Q: The target is restriction alleviation protein Lar from Eubacteriales: MKWLRNLESLSECDKVGSCPFCGSNDTGYNATKVNGDMGYVVIWCNECKKFYVISRAKITEKMKNSQDVPKGIF

The starting nanobody, numbered sequentially along its chain, is: QVQLVESGGGVVQPGRSLRLSCAASGFTSSIVAMGWYRQAPGKQRELVASIFLLNGKTNYADSVKGRFTISRDNSKNTMYLQMNSLKPEDTAVYYCATYVNLEDGSERYWGQGTQVTVSS

Backbone model:
Amino acid sequence: MKWLRNLESLSECDKVGSCPFCGSNDTGYNATKVNGDMGYVVIWCNECKKFYVISRAKITEKMKNSQDVPKGIF
Amino acid sequence: QVQLVESGGGVVQPGRSLRLSCAASGFTSSIVAMGWYRQAPGKQRELVASIFLLNGKTNYADSVKGRFTISRDNSKNTMYLQMNSLKPEDTAVYYCATYVNLEDGSERYWGQGTQVTVSS
């Protein structure tokens, strides 16, 4: 899974890190609670527009830099 | 195997309405988002409207906001774009798109397109 290191970095350090497809550091995420501490996470690269959805994810207190998904991603 | 088939395009006068449909088939992985794009001659393909399926949130290009509405059938196999108050600048080929979560990331699939022409 190409996004694995990004997901680990997000959960540990609240940073998506570099895009595994193009190497850009211009990346972001959205974390949204749906029920209690569970929800979904979207991660993306603003340069190449690739993204991934984790539809069942624990939303931790470390996730403090969530953004709305930019229109150009999808 | 995977197919997106658009329909509902045509030639209409300014101020009229059209409803586009997108029938999706052959998808075995979860669709996470759907959208409509358009491409006018000599221009890049642009997002018109999208819907994120986990929360139903929609996004619209500023040029269509208030006139176009994206919606989805409860069956999850058909998406629609209601286009009201059409203008000549809406003339384009309209493409349905879906985003499917795969192990290497989300992948976008395109339909073949349907022509919308708005002229007097």

A: All structures and outcomes here are computed predictions, not binding measurements.

Q: What does F52H+D104Q do?

A: It scores far below the starting design. Binder Phe52 in CDR2 originally rests against target Tyr40, Val42, Val53 and Phe74, and binder Asp104 in CDR3 touches target Lys2. The variant cannot be placed reliably. Histidine may be too polar for that hydrophobic patch, though neither substitution is tested alone.

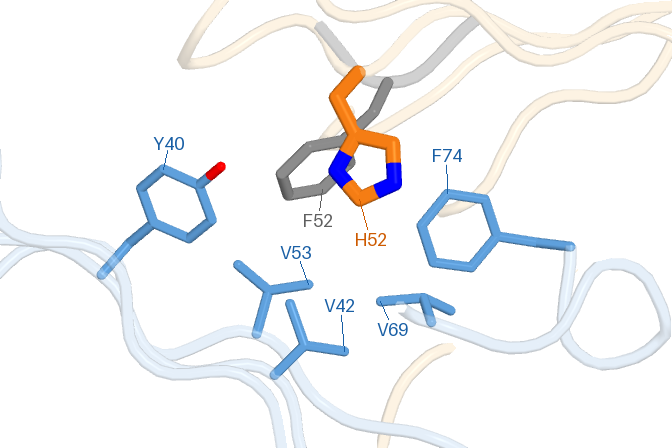
F52H beside target Tyr40, Val42, Val53 and Phe74, with the old side chain gray, the new one orange and target residues blue. Here and below, any dashes link polar atoms that lie close in one sampled model; the description keeps to bonds found in a majority of the models.

Q: And S50Y+S106Y?

A: Predicted affinity decreases sharply, and no dependable complex emerges. In the starting design, binder Ser50 in CDR2 hydrogen-bonds to the backbone of target Phe74, while binder Ser106 in CDR3 bonds to the backbone of target Phe51 through both its backbone and its hydroxyl. Tyrosine may be too large for such close approaches.

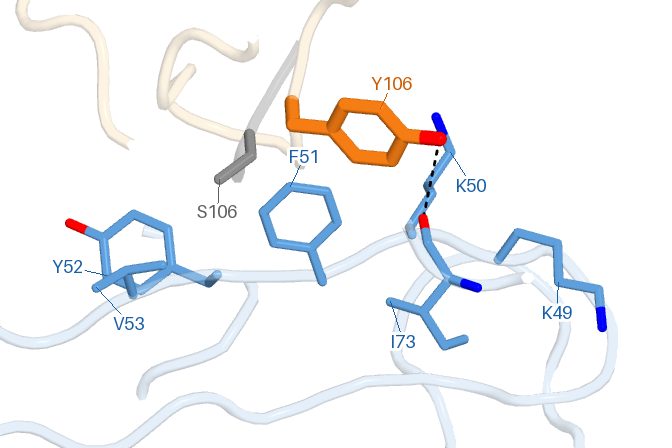
S106Y near target Lys50, Phe51 and Tyr52.

Q: How does Y99W+D104L fare?

A: It ranks higher and becomes the working design. In CDR3, Trp99 keeps the tyrosine's contacts with target Phe51 and Phe74, offering them a broader ring. Leu104 trades the aspartate's contact with target Lys2 for one with Phe21 and a backbone hydrogen bond to Trp3. Binder Val32 also reaches target Phe51, and binder Ser106 gains a backbone hydrogen bond to target Lys50. Better hydrophobic contact plausibly helps, but the credit belongs to the pair.

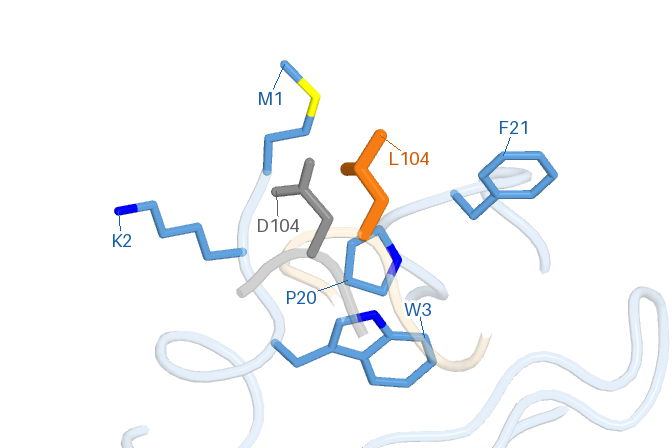
D104L among target Lys2, Trp3 and Phe21.

Q: What about F52E+L104Y?

A: This variant is predicted to bind far more weakly than the working design, and its placement is uncertain. Glutamate would bring a charge into the hydrophobic patch around target Val42 and Val53, which is probably costly. Tyrosine might also disturb the fit that binder Leu104 has against target Phe21.

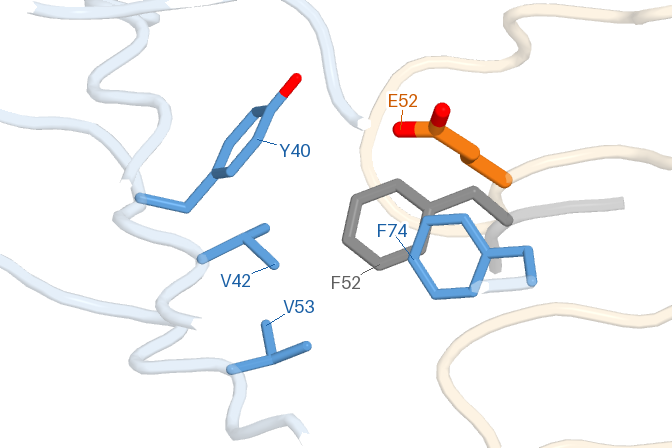
F52E facing target Tyr40, Val42, Val53 and Phe74.

Q: What happens with A33Y?

A: It ranks far lower. Binder Ala33 in CDR1 touches target Phe74, and with tyrosine there the prediction settles on no trustworthy arrangement. The likely reading is that a large ring does not fit in these surroundings.

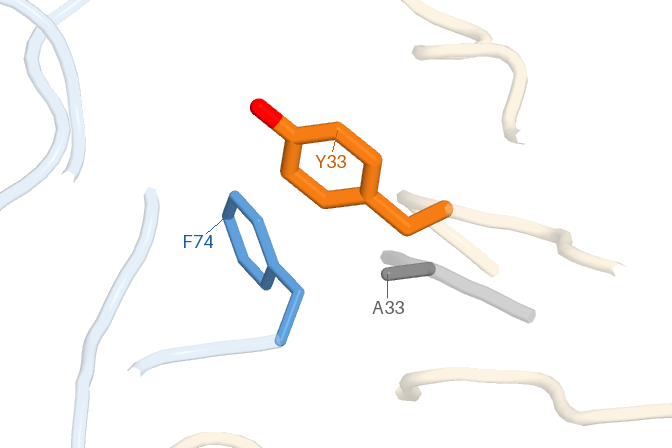
A33Y next to target Phe74.

Q: And N101A?

A: Predicted affinity decreases greatly. Binder Asn101 in CDR3 lies against target Tyr52 and Val53 and hydrogen-bonds to the latter's backbone. Alanine gives no reliable complex; it lacks both the amide and the reach, so either loss could matter.

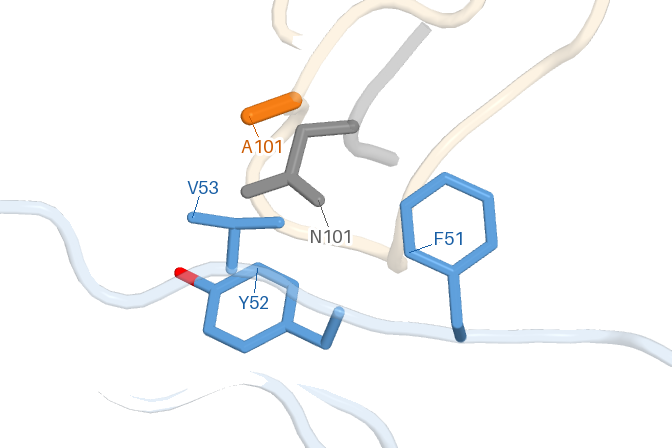
N101A alongside target Phe51, Tyr52 and Val53.

Q: What does L54P+L104D do?

A: It scores below the working design. In CDR2, Leu54 touches target Tyr40 and Ser55, whereas proline keeps only Tyr40. Binder Asp104 contacts target Lys2 and Phe21 but lacks the backbone bond to Trp3, and the bond from binder Ser106 to target Lys50 also goes. Losses in either loop could be responsible.

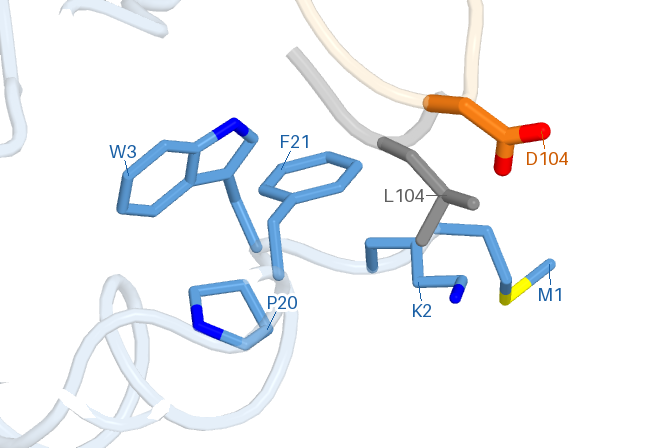
L104D among target Lys2, Trp3 and Phe21.

Q: How about L54I?

A: It ranks about the same, so Leu54 stays. Isoleucine reaches the same target residues, Tyr40 and Ser55, although binder Phe52 loses touch with that tyrosine. A similarly sized hydrophobic side chain seems to serve equally well.

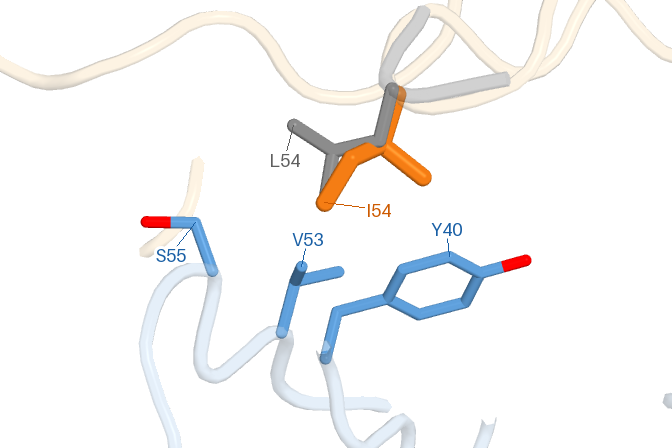
L54I near target Tyr40, Val53 and Ser55.

Q: What comes of G105P+S106A?

A: The pair scores far below the working design, with no credible bound arrangement. Binder Gly105 only grazes the target, but it sits between Leu104 and Ser106, whose backbones both hydrogen-bond to it. Proline could distort this stretch of CDR3, while alanine removes the hydroxyl that bonds to target Phe51.

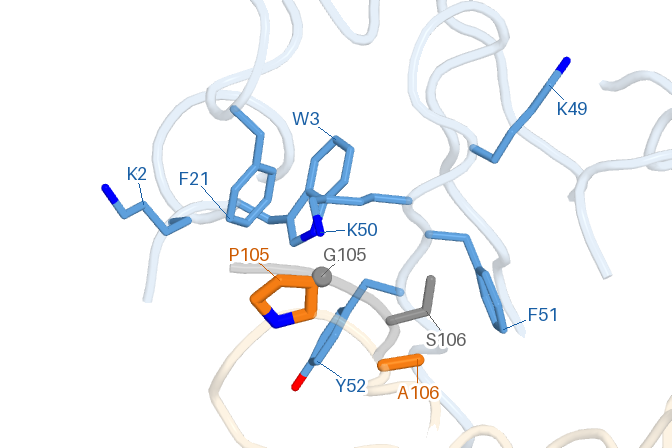
G105P+S106A beside target Trp3, Lys50, Phe51 and Tyr52.

Q: And G105D alone?

A: It is predicted to bind more weakly. Aspartate adds a contact with target Phe21, but the backbone bonds from binder Leu104 to target Trp3 and from binder Ser106 to target Lys50 disappear. Making room for a side chain may shift the loop.

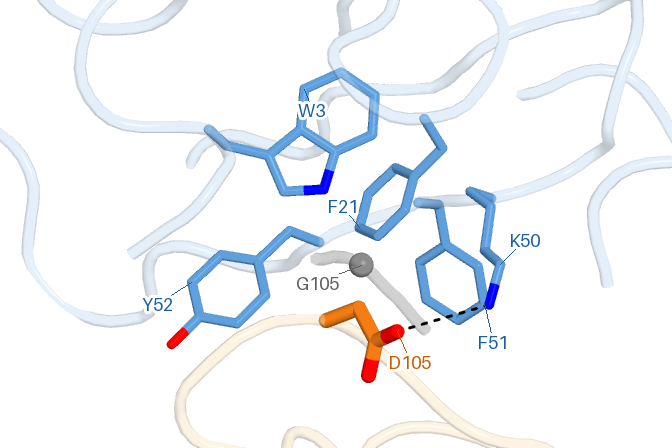
G105D near target Trp3, Phe21 and Lys50.

Q: What about E103W+S106Q?

A: Predicted affinity decreases steeply, and the new contacts cannot be read with confidence. Binder Glu103 in CDR3 merely skims target Lys2 and Trp3, whereas Ser106 is closely bonded to the target. That makes the longer glutamine the likelier problem, without clearing the tryptophan.

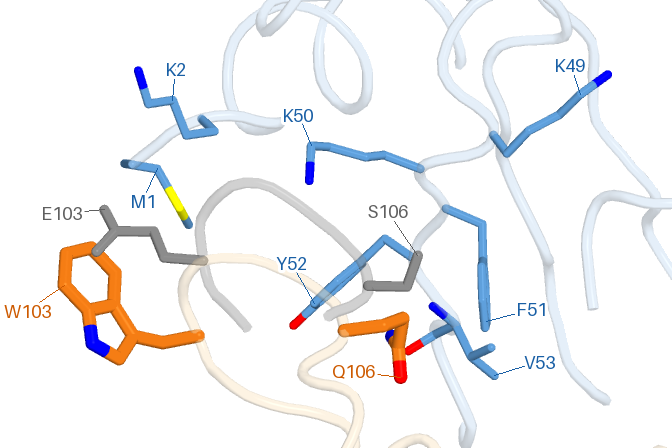
E103W+S106Q with target Lys2, Lys50 and Phe51.

Q: How does S50I+S106N do?

A: It ranks far lower and has no well-defined position on the target. Both binder serines lose hydroxyls that bond to the target backbone, at Phe74 and Phe51 respectively. Asparagine can form hydrogen bonds but may lack the geometry here; its effect cannot be separated from the isoleucine's.

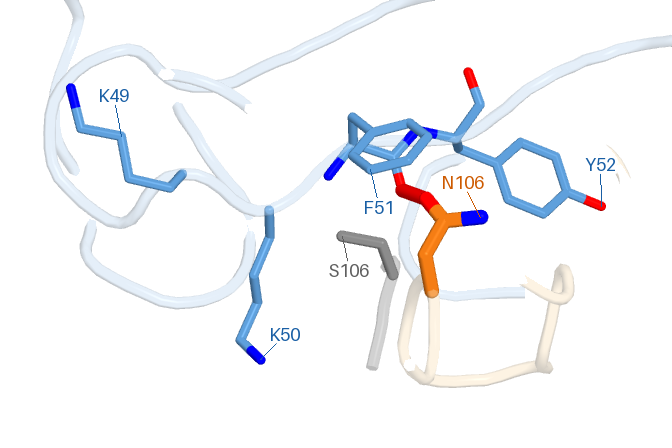
S106N beside target Lys49, Lys50 and Phe51.

Q: And G105Y?

A: This scores below the working design. The tyrosine reaches target Phe21, and binder Leu104 gains contacts with target Leu4 and Tyr52, yet binder Ser106 loses its backbone bond to target Lys50. Aspartate at 105 costs the same bond, suggesting that the loop shape glycine allows matters more than added contact.

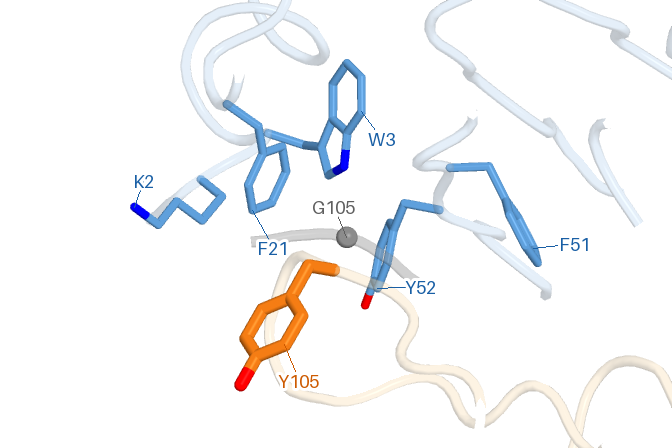
G105Y among target Trp3, Phe21 and Tyr52.

Q: What does N55I+N101L do?

A: Predicted affinity is essentially unchanged, and neither substitution is kept. In CDR2, Ile55 replaces a hydrogen bond to target Tyr40 with nonpolar contact. Binder Leu101 gives up the bond to target Val53 but lies against Phe51, Tyr52 and Val53, while binder Val32 loses that valine. Set beside N101A, this suggests that filling the space at 101 matters more than the hydrogen bond, though the two substitutions could offset each other.

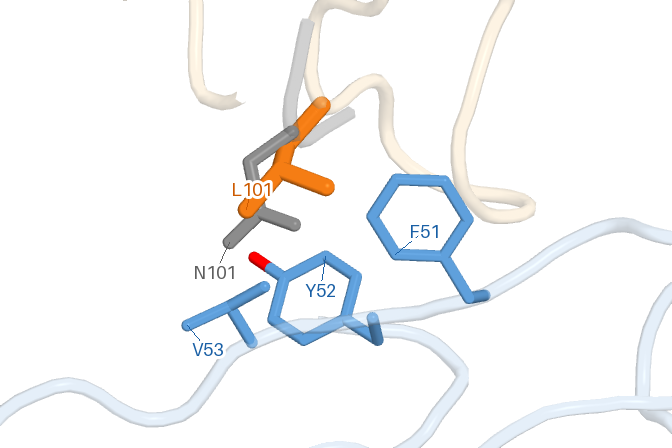
N101L alongside target Phe51, Tyr52 and Val53.

Q: How about S50V+L102G?

A: It is predicted to bind more tightly and becomes the working design. Binder Val50 exchanges serine's hydrogen bond for nonpolar contact with target Phe74, which the binder's framework residues Tyr37 and Leu47 now also touch. Binder Ala33 loses target Phe74, binder Val32 loses target Phe51, and binder Phe52 swaps target Tyr40 for Phe51. CDR3 position 102 only brushes target Tyr52 before and after. A hydrophobic pocket around Phe74 may explain the gain, but glycine's flexibility could contribute.

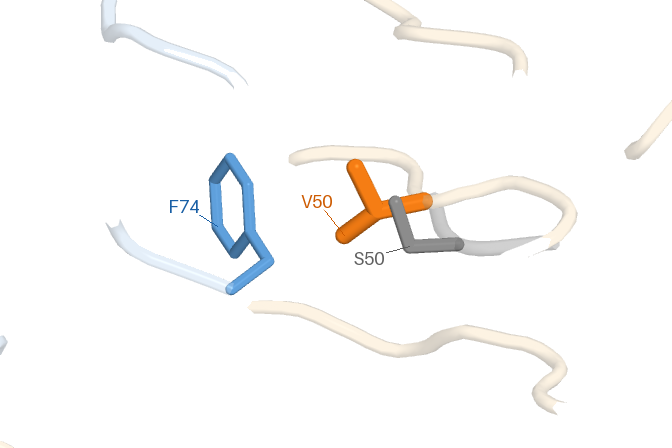
S50V next to target Phe74.

Q: What does A33Y do in this background?

A: Predicted affinity increases, and the substitution is carried forward. Where alanine now scarcely reaches target Phe51, Tyr33 contacts both Phe51 and Phe74. Binder Phe52 regains target Tyr40 and gives up Phe51, Val69 and Phe74. The same substitution ranks far lower without S50V+L102G, so that pair probably rearranges the site enough to admit the ring.

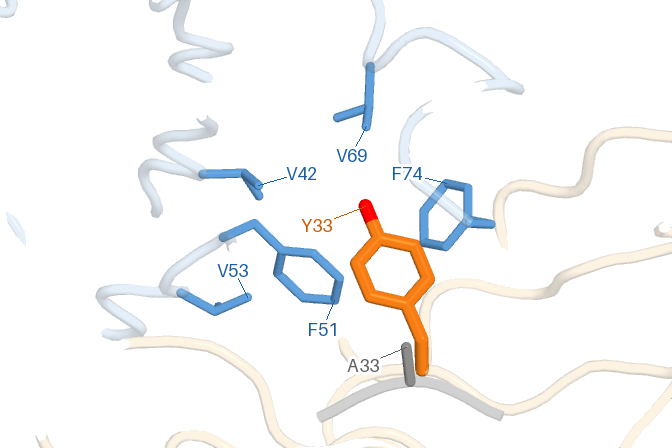
A33Y with target Val42, Phe51 and Phe74.

Q: And L54F+S106F?

A: The variant scores far below the working design and yields no convincing complex. Binder Leu54 contacts target Tyr40 and Ser55, where a ring might fit poorly. At binder position 106, phenylalanine removes the hydroxyl bond to target Phe51 and may crowd the closely paired backbones.

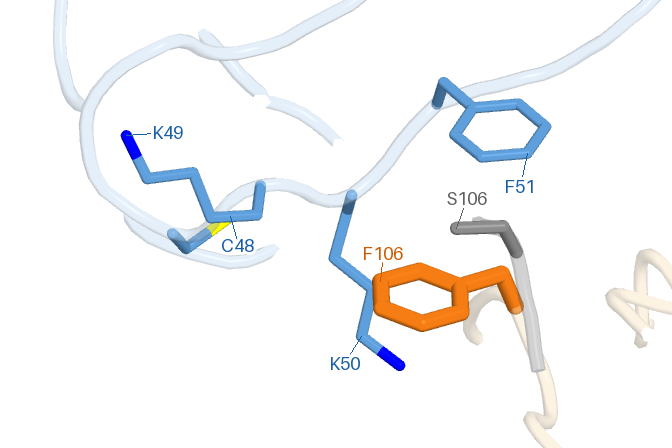
S106F near target Lys49, Lys50 and Phe51, with the variant laid onto the earlier design's pose.

Q: What happens with N59I+E103I?

A: It ranks lower. In CDR2, Ile59 keeps asparagine's contact with target Lys71 and adds Phe74, whose backbone gains a hydrogen bond from binder Tyr37. Binder position 103 remains peripheral, but neighbouring Leu104 loses its backbone bond to target Trp3. That loss may outweigh the gains.

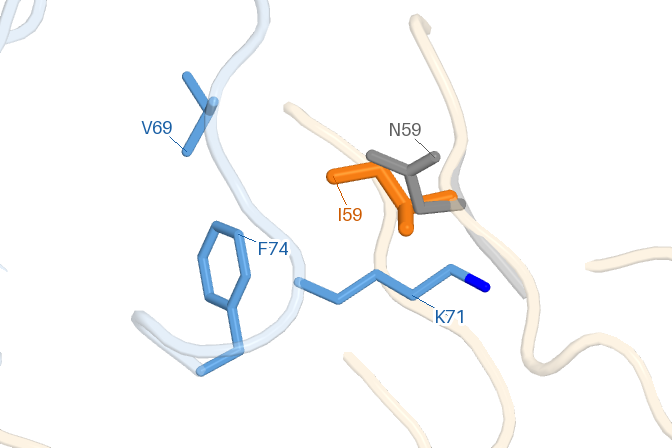
N59I near target Val69, Lys71 and Phe74.

Q: And E103D?

A: It scores level with the working design and is not kept. Both acidic side chains make only glancing contact with the target's N-terminus, so shortening this one probably changes little.

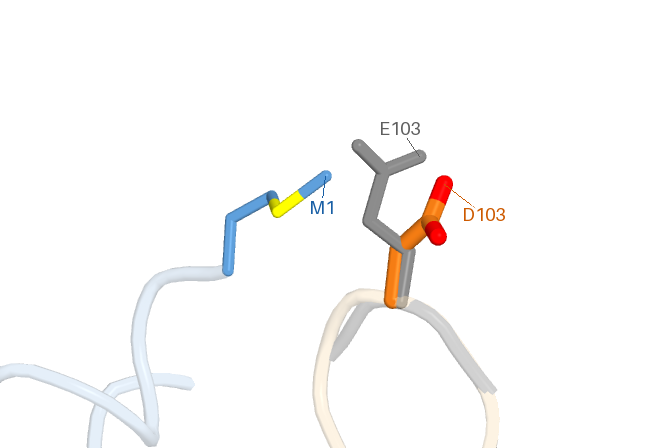
E103D beside target Met1.

Q: Which design ranks highest overall?

A: The one carrying A33Y+S50V+Y99W+L102G+D104L, which has a confidently modelled interface and is predicted to bind far more tightly than the start: QVQLVESGGGVVQPGRSLRLSCAASGFTSSIVYMGWYRQAPGKQRELVAVIFLLNGKTNYADSVKGRFTISRDNSKNTMYLQMNSLKPEDTAVYYCATWVNGELGSERYWGQGTQVTVSS

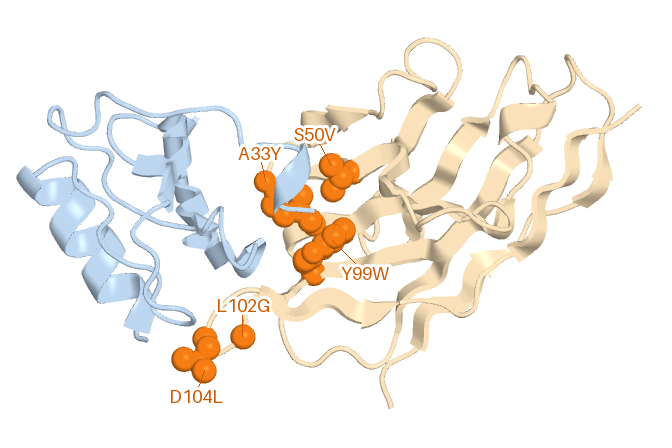
The final complex, with the target pale blue, the binder pale orange and side chains that differ from the start as orange spheres.

Q: What does this target want from a binder?

A: The predictions favor hydrophobic cover for target Phe51 and Phe74. Binder Tyr33 and Trp99 touch both, while Val50, Tyr37 and Leu47 gather around Phe74; Tyr33 helps only once S50V+L102G is present. They also favor binder Phe52 against target Tyr40, Val42 and Val53, leucine or isoleucine at 54, and a side chain the size of asparagine or leucine at 101.

In CDR3, the preferred run is Leu104, Gly105 and Ser106, which contacts target Phe21 and hydrogen-bonds to Trp3, Lys50 and Phe51. Modelled salt bridges join binder Lys57 to target Asp68 and binder Asp62 to target Lys71, though no variant tests them.

The predictions argue against alanine at binder position 101 and against replacing Gly105. Every variant that replaces binder Ser106 or makes position 52 polar ranks far lower, so those changes look best avoided, although each comes paired with another substitution.